Side-chain substitutions in a minibinder against an Oceanospirillaceae acetyltransferase

The target is [ribosomal protein bS18]-alanine N-acetyltransferase from Oceanospirillaceae: MTDIRVGGIEDLDTVMEIEQAAHQYPWSEKIMTRYLRKPDSVWVLEVDGEHSAHAVISAVADEAELLMISVRPEMQGRGYGKALLARVSQWLQEKGIISFFLEVRESNESAIGLYESLGFNEVGRRPGYYPHPDGREDALIYSLELCD

The starting design is a 66-residue minibinder: SKEEYEKKKSEFEDLLDEDDKNMEKKFKKKYEEIAKWLKENGMDGYLDELMRTYKVLIDLYLDENQ

A model of the two together, with the target as the first chain:
Amino acid sequence: MTDIRVGGIEDLDTVMEIEQAAHQYPWSEKIMTRYLRKPDSVWVLEVDGEHSAHAVISAVADEAELLMISVRPEMQGRGYGKALLARVSQWLQEKGIISFFLEVRESNESAIGLYESLGFNEVGRRPGYYPHPDGREDALIYSLELCD
Amino acid sequence: SKEEYEKKKSEFEDLLDEDDKNMEKKFKKKYEEIAKWLKENGMDGYLDELMRTYKVLIDLYLDENQ
Repeated sequence: MTDIRVGGIEDLDTVMEIEQAAHQYPWSEKIMTRYLRKPDSVWVLEVDGEHSAHAVISAVADEAELLMISVRPEMQGRGYGKALLARVSQWLQEKGIISFFLEVRESNESAIGLYESLGFNEVGRRPGYYPHPDGREDALIYSLELCD
Repeated sequence: SKEEYEKKKSEFEDLLDEDDKNMEKKFKKKYEEIAKWLKENGMDGYLDELMRTYKVLIDLYLDENQ
């Protein structure tokens, strides 16, 4: 049974466990603590009562940005990232946000596929933004329109 | 080394605990210092992580000091 809720400071230990398991460069506990204390900034997906994914967003004016999304490694590839982002997007739309942005490595095909399946479209590109073993790699900017 | 970068990044993040009128300037100055150090030490591969850290530190600072 999948449930999606706003996270809080009580989620810190589990968030950090997932971050360290899922990312080469996890956010520090200091940064994550600050976001967990911000209202409506961290969203948690639970599967059978277990925290399995989370997302961090920031909203300014009528725009929001996805700063981070993490899925517990053993839970990846099951549609949980999509479910989490769909719920967050619905909430943002209800709050009057008109654009939901993110940045992604052009080589991250699975993440791009996820974002496109939710209706995100590429709206920009930052040439050579990310380091890569073969030199530099572009960052793609994707946006989901929430009006309508 | 990676350990030296991690220490510098931790010191950068610690700026969030300071209470100063010119914190945006302090964040920018510290970012530029670490970026220069990375380039001088052939560690350009960390520049993207540093920029992302800078982005989230500014985001947190502005939210906490509206």

All structures here are predicted, and every binding outcome is computed from them rather than measured.

The site includes a helical stretch of the target bearing Lys30, Ile31, Arg34 and Tyr35, and strands bearing Ser58, Glu65, Leu67 and Glu103. Target loops supply Tyr25 to Ser28, Lys38, Tyr129 to Pro131, and Arg136. The binder meets this surface with its first and third helices. Each variant carries two binder substitutions and is compared with the baseline, the best design up to that point.

(1) Alanine replaces Leu16, which rests against target Arg34, and glycine replaces Asp59, which hydrogen-bonds to target Tyr35 and Ser58 and pairs with target Lys38. The predicted effect on binding is strongly detrimental. No reliable complex emerges, so new contacts are unknown. Both substitutions remove interacting atoms, and glycine may also destabilize the third helix.

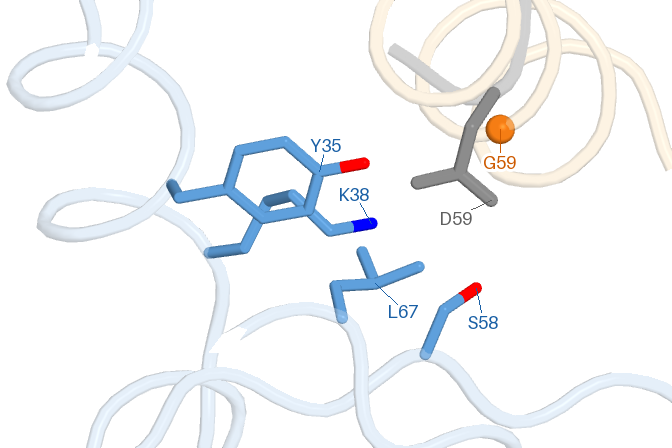
Glycine in place of Asp59 near target Tyr35, Lys38 and Ser58, with the old residue gray, the new orange and the target's residues blue. Only one of the repeated predictions is pictured each time, with dashes for its possible hydrogen bonds; some don't hold up in repeat predictions, and the text doesn't count them.

(2) Aspartate replaces Glu13, which hydrogen-bonds to target Ser28 and lies against Ile31, while valine replaces Leu60, which contacts target Arg34 and Tyr35. This variant's modelled grip is far looser than before, and its placement is uncertain. Both residues keep their chemical character but become shorter, so they may fail to reach their partners.

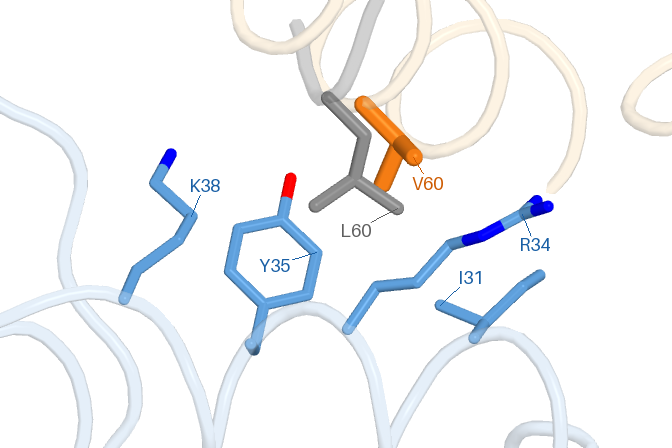
Valine in place of Leu60, with target Ile31, Arg34 and Tyr35.

(3) Glycine in place of Asp48 accompanies glutamine in place of Arg52. The aspartate contacts target Tyr130 and Pro131, hydrogen-bonds to the former's backbone and pairs with target Arg136; the binder's arginine only grazes Tyr130. The computed call on binding is favorable, and both substitutions enter the baseline. Gly48 just brushes target Pro131, as Gln52 does target Trp27 and Leu67. These sparser contacts do not explain the gain.

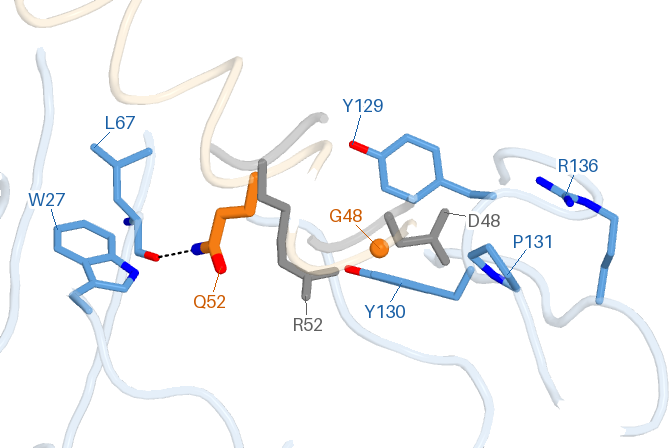
Glycine in place of Asp48 and glutamine in place of Arg52, with target Trp27, Leu67, Tyr130, Pro131 and Arg136.

(4) Glutamate replaces Gly45, which lightly touches target Tyr25 and Pro131, and asparagine replaces Gln52, which grazes target Trp27 and Leu67. The predicted effect on binding is neutral, so the baseline stands. Glu45 keeps the same faint contacts, while Asn52 brushes target Tyr129, suggesting that neither adds a substantial interaction.

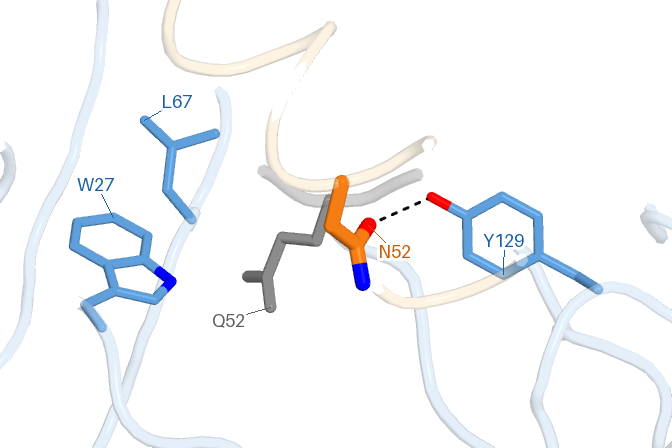
Asparagine in place of Gln52, with target Trp27, Leu67 and Tyr129.

(5) Aspartate replaces Leu16, the neighbor of target Arg34, and histidine replaces Asp59, the partner of target Tyr35, Lys38 and Ser58. The expected grip is much looser, with no dependable bound arrangement. Histidine lacks the negative charge that suits the lysine, and aspartate probably cannot reproduce leucine's nonpolar packing.

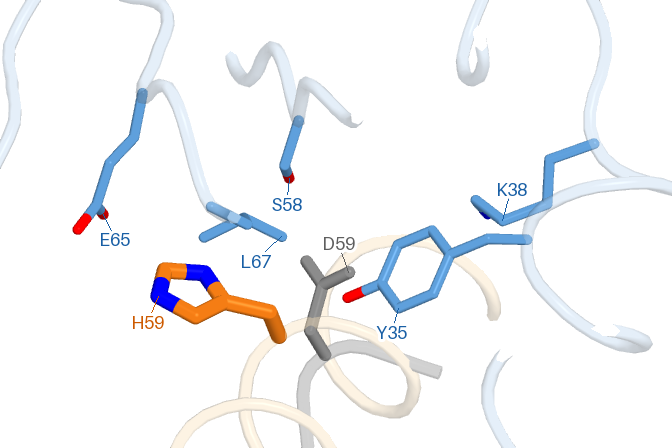
Histidine in place of Asp59, with target Tyr35, Lys38 and Ser58.

(6) Glutamate replaces Lys9, which grazes target Pro26, and arginine replaces Glu13, which meets target Ser28 and Ile31. The computed call on binding is unfavorable. Glu9 makes no consistent contact, whereas Arg13 retains both partners, and binder Leu57 loses its contact with target Ile31. A positive charge near target Lys30 may be unwelcome, although the two reversals cannot be separated.

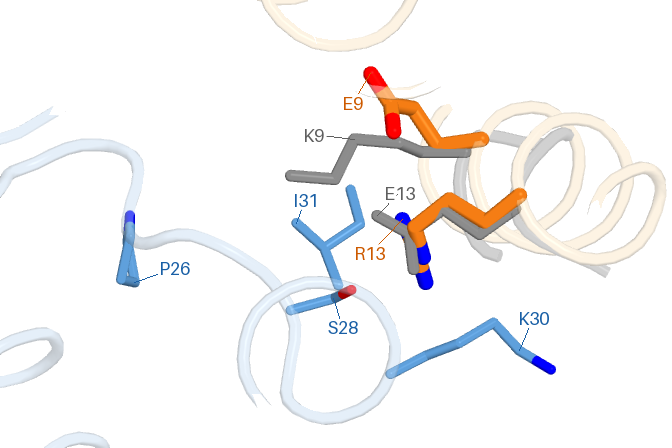
Arginine in place of Glu13 and glutamate in place of Lys9, with target Pro26, Ser28, Lys30 and Ile31.

(7) Glutamate replaces Leu16 and tryptophan replaces Leu60. Both leucines lie against target Arg34, and the second also meets target Tyr35. The predicted effect on binding is severely detrimental, and the binder cannot be placed with confidence. The bulky indole may crowd the target helix, while glutamate gives up a hydrophobic surface.

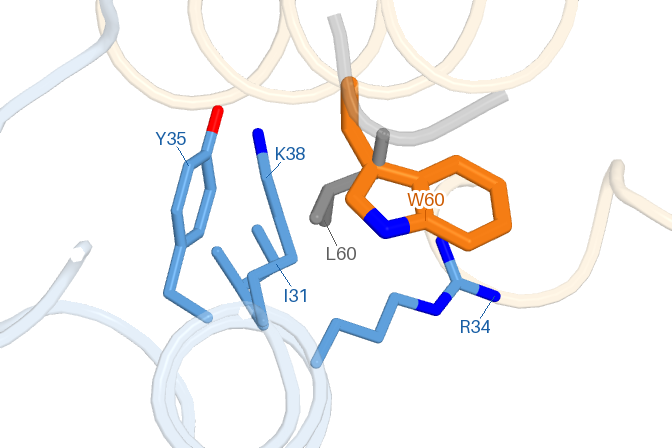
Tryptophan in place of Leu60, with target Ile31, Arg34 and Tyr35.

(8) Leucine replaces Glu24, a second-helix residue without a stable target contact, and lysine replaces Met51, which rests on target Tyr129. The modelled grip is tighter than before, and both substitutions are carried forward. Leu24 likewise has no regular partner. Lys51 keeps the packing and adds a hydrogen bond to the backbone of target Tyr129, which plausibly outweighs repulsion from nearby target Arg136. An indirect contribution from Leu24 remains possible.

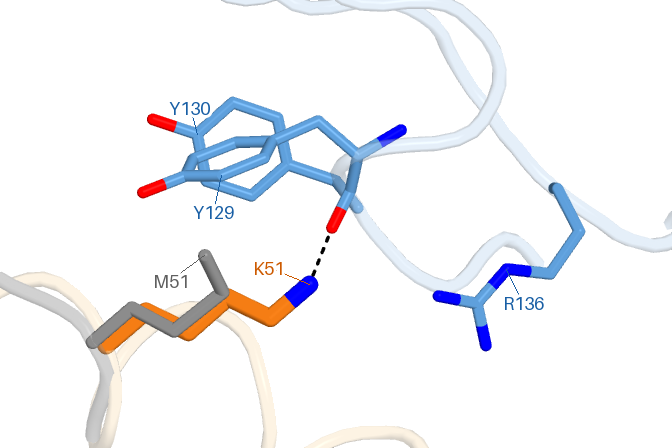
Lysine in place of Met51, with target Tyr129, Tyr130 and Arg136.

(9) Alanine replaces Glu49, which lies against target Tyr25, and threonine replaces Val56, which sits among target Trp27, Ile31 and Tyr35. The computed call on binding is neutral, and the pair is not retained. Both new residues preserve those contacts, which may explain the similar result. Elsewhere, binder Gln52 gains packing against target Trp27, while binder Glu64 loses packing against target Arg34.

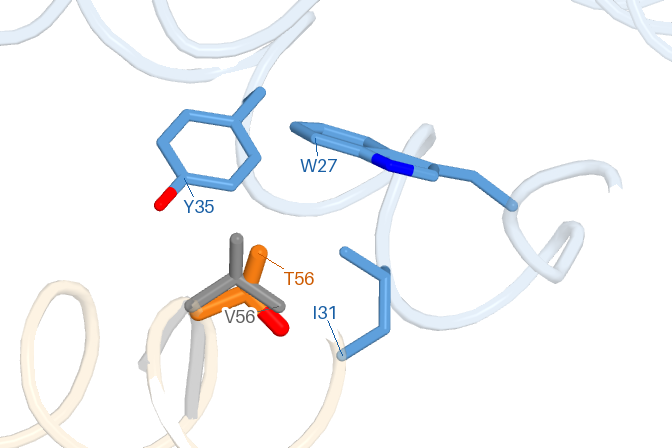
Threonine in place of Val56, with target Trp27, Ile31 and Tyr35.

(10) Leucine replaces Asp14, which forms a salt bridge with target Lys30, and tyrosine replaces Leu57, beside target Ile31. The predicted effect on binding is strongly detrimental. Without a trustworthy model of the complex, the missing charge pair and crowding by the aromatic ring are only candidate causes.

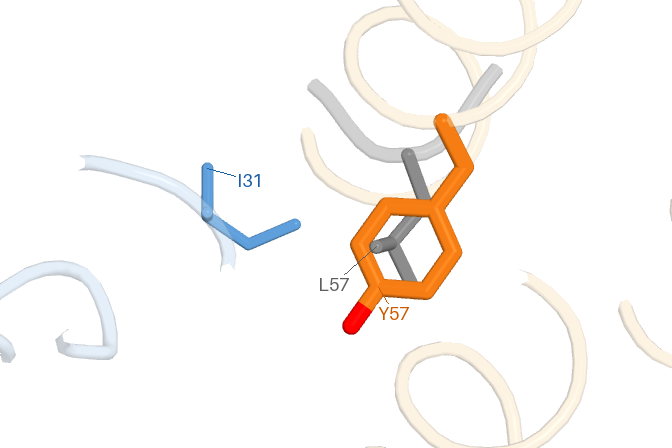
Tyrosine in place of Leu57, with target Ile31.

(11) Lysine replaces Glu13, the partner of target Ser28 and Ile31, and tyrosine replaces Lys55, which bridges target Glu65 and Glu103. The expected grip is far looser, and no convincing placement results. Tyrosine cannot balance the two acids, and Lys13 may be repelled by target Lys30.

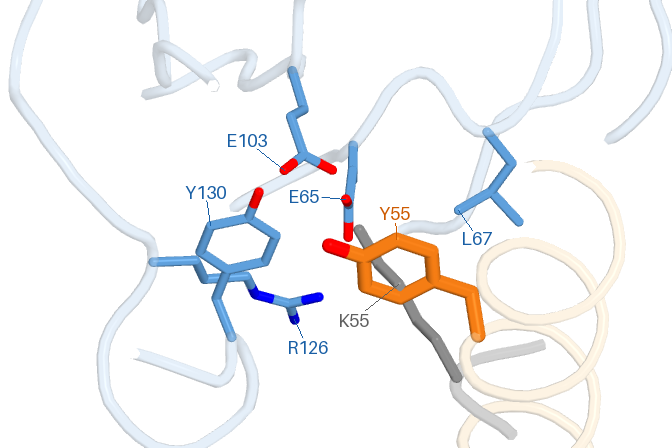
Tyrosine in place of Lys55, with target Glu65, Leu67 and Glu103.

(12) Tyrosine replaces Leu60, now against target Ile31, Arg34 and Tyr35, and glutamate replaces Asp63, which pairs with target Lys38. The computed call on binding is highly unfavorable. Tyr60 trades target Ile31 for Lys38 and makes a backbone hydrogen bond to Tyr35. Glu63 keeps its salt bridge and reaches target Ser58 and Ala59. Although other contacts form, binder Asp17, Gln52 and Lys55 lose their links to target Lys30, Leu67 and Glu103, respectively, suggesting that the larger side chains displace the binder.

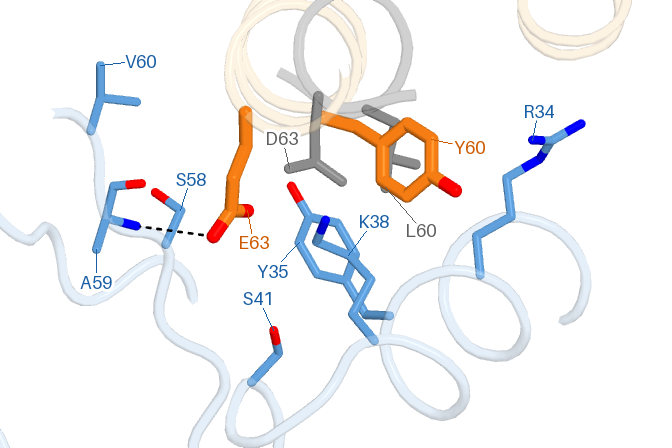
Tyrosine in place of Leu60 and glutamate in place of Asp63, with target Arg34, Tyr35, Lys38, Ser58 and Ala59.

(13) Tryptophan replaces Tyr46, which leans on target Tyr25, and glutamine replaces Leu60, against target Ile31, Arg34 and Tyr35. The predicted effect on binding is strongly detrimental, leaving the bound geometry unresolved. Glutamine is close to leucine in size, so its polarity may be the difficulty, though the larger ring at position 46 could also interfere.

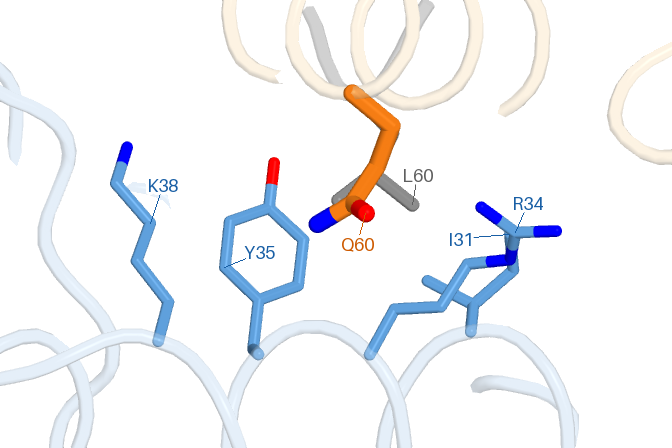
Glutamine in place of Leu60, with target Ile31, Arg34 and Tyr35.

(14) Glutamate replaces Gly45, which now grazes only target Pro131, and alanine replaces Glu49, against target Tyr25. The modelled grip is tighter, and both substitutions join the baseline. Ala49 keeps its contact and Glu45 merely brushes target Tyr25 and Pro131, so contacts explain little. Both changes generally favor helix formation and may steady the third helix. Each appeared in a neutral variant (4 and 9), so they may need one another, or their earlier companions may have offset a benefit.

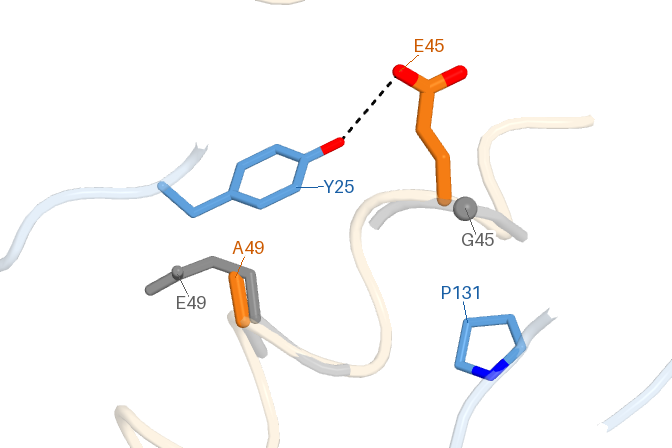
Alanine in place of Glu49 and glutamate in place of Gly45, with target Tyr25 and Pro131.

(15) Glutamine replaces Asp17, which pairs with target Lys30 and Arg34, and alanine replaces Asp59, which engages target Tyr35, Lys38 and Ser58. The computed call on binding is highly unfavorable. Gln17 only skims target Arg34, and Ala59 target Tyr35. New hydrogen bonds from binder Lys9 and Ser10 to target Pro26 and Lys30 apparently cannot make up for the lost carboxylates.

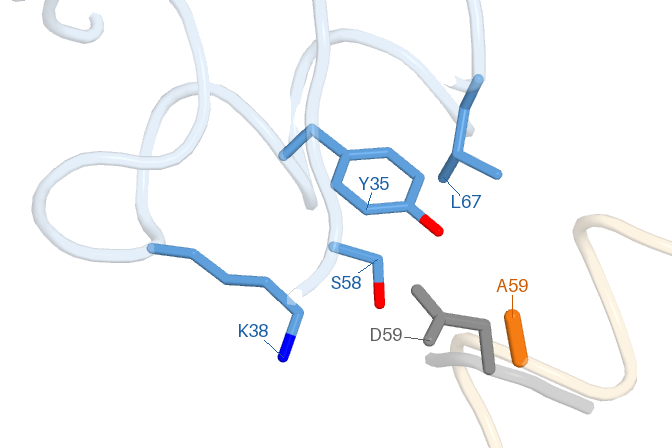
Alanine in place of Asp59, with target Tyr35, Lys38 and Ser58.

(16) Methionine returns in place of Lys51, and leucine replaces Gln52. In the baseline, these positions hydrogen-bond to the target backbone at Tyr129 and Leu67, respectively. The predicted effect on binding is severely detrimental. Met51 rests on target Tyr129 and Leu52 on target Trp27, but both hydrogen bonds disappear, suggesting that nonpolar contact is a poor exchange for them.

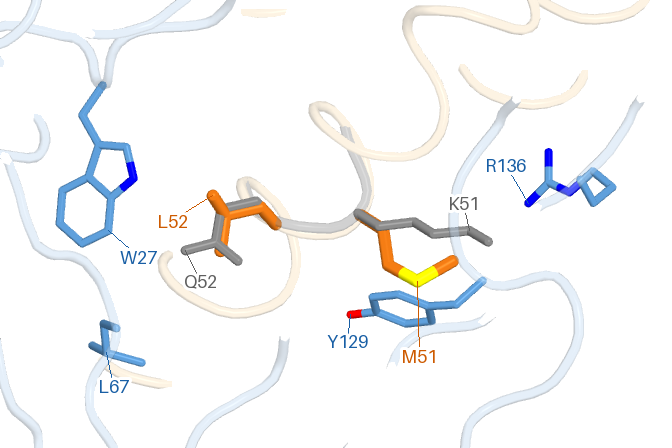
Methionine in place of Lys51 and leucine in place of Gln52, with target Trp27, Leu67 and Tyr129.

(17) Tyrosine replaces Asp59, the partner of target Tyr35, Lys38 and Ser58, and phenylalanine replaces Leu60, which covers target Ile31, Arg34 and Tyr35. The expected grip is far looser. Tyr59 turns to target Glu65 and Leu67, Phe60 shifts from target Ile31 to Lys38, and binder Val56 also leaves Ile31. Binder Glu64 loses its salt bridge to target Arg34. The rings seem too large to preserve the original fit.

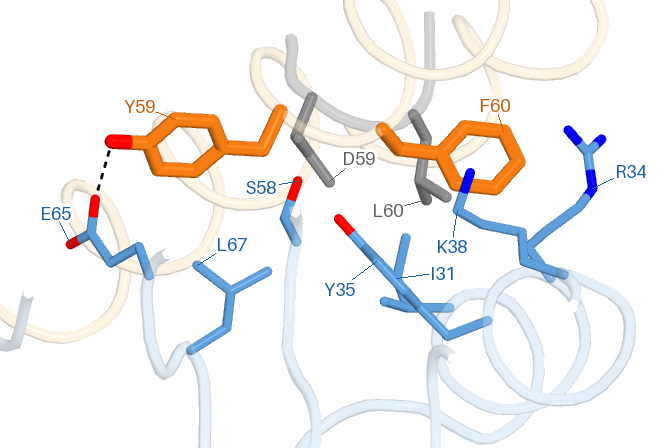
Tyrosine in place of Asp59 and phenylalanine in place of Leu60, with target Ile31, Tyr35, Lys38, Glu65 and Leu67.

(18) Asparagine replaces Gln52, which hydrogen-bonds to the backbone of target Leu67, and glutamate replaces Asp63, the partner of target Lys38. The computed call on binding is unfavorable. Asn52 bonds to target Trp27 instead. Glu63 keeps its partner and adds a hydrogen bond to target Ser58, while binder Asp59 loses its salt bridge to Lys38. The shorter amide may fall short of the backbone, and the longer acid may compete with Asp59.

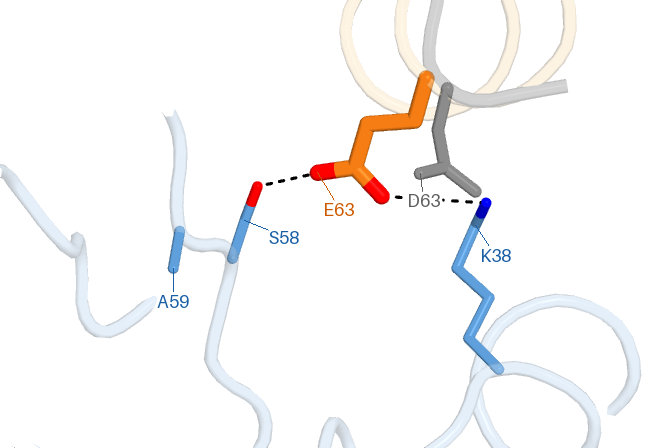
Glutamate in place of Asp63, with target Lys38, Ser58 and Ala59.

The best design overall is variant 14: SKEEYEKKKSEFEDLLDEDDKNMLKKFKKKYEEIAKWLKENGMDEYLGALKQTYKVLIDLYLDENQ

It carries Leu24, Glu45, Gly48, Ala49, Lys51 and Gln52. Its predicted binding is far better than that of the starting design, and its interface is modelled with confidence.

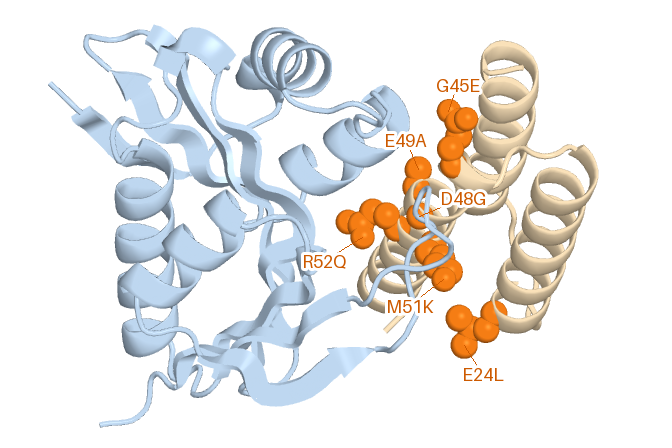
The final complex, with the target pale blue, the binder pale orange and the side chains that differ from the start as orange spheres.

The predictions favor a binder that matches the target's charges around a compact nonpolar center. Binder Asp14, Asp17 and Glu64 meet the target's Lys30 and Arg34, binder Asp59 and Asp63 meet its Lys38, and binder Lys55 meets its Glu65 and Glu103. Binder Leu16, Val56 and Leu60 cover the target helix, with threonine apparently tolerated at 56, while binder Tyr46 and Ala49 rest on target Tyr25. Long hydrogen-bond donors, lysine at 51 and glutamine at 52, suit the target's exposed backbone.

Because substitutions come in pairs, preferences at single positions remain inferences. Still, every variant that alters binder Leu16, Asp59 or Leu60 is predicted to bind far worse. The predictions also favor keeping glutamate at 13 over a shorter or positive residue, and avoiding a longer acid at 63 or aromatic rings at 55, 57, 59 and 60.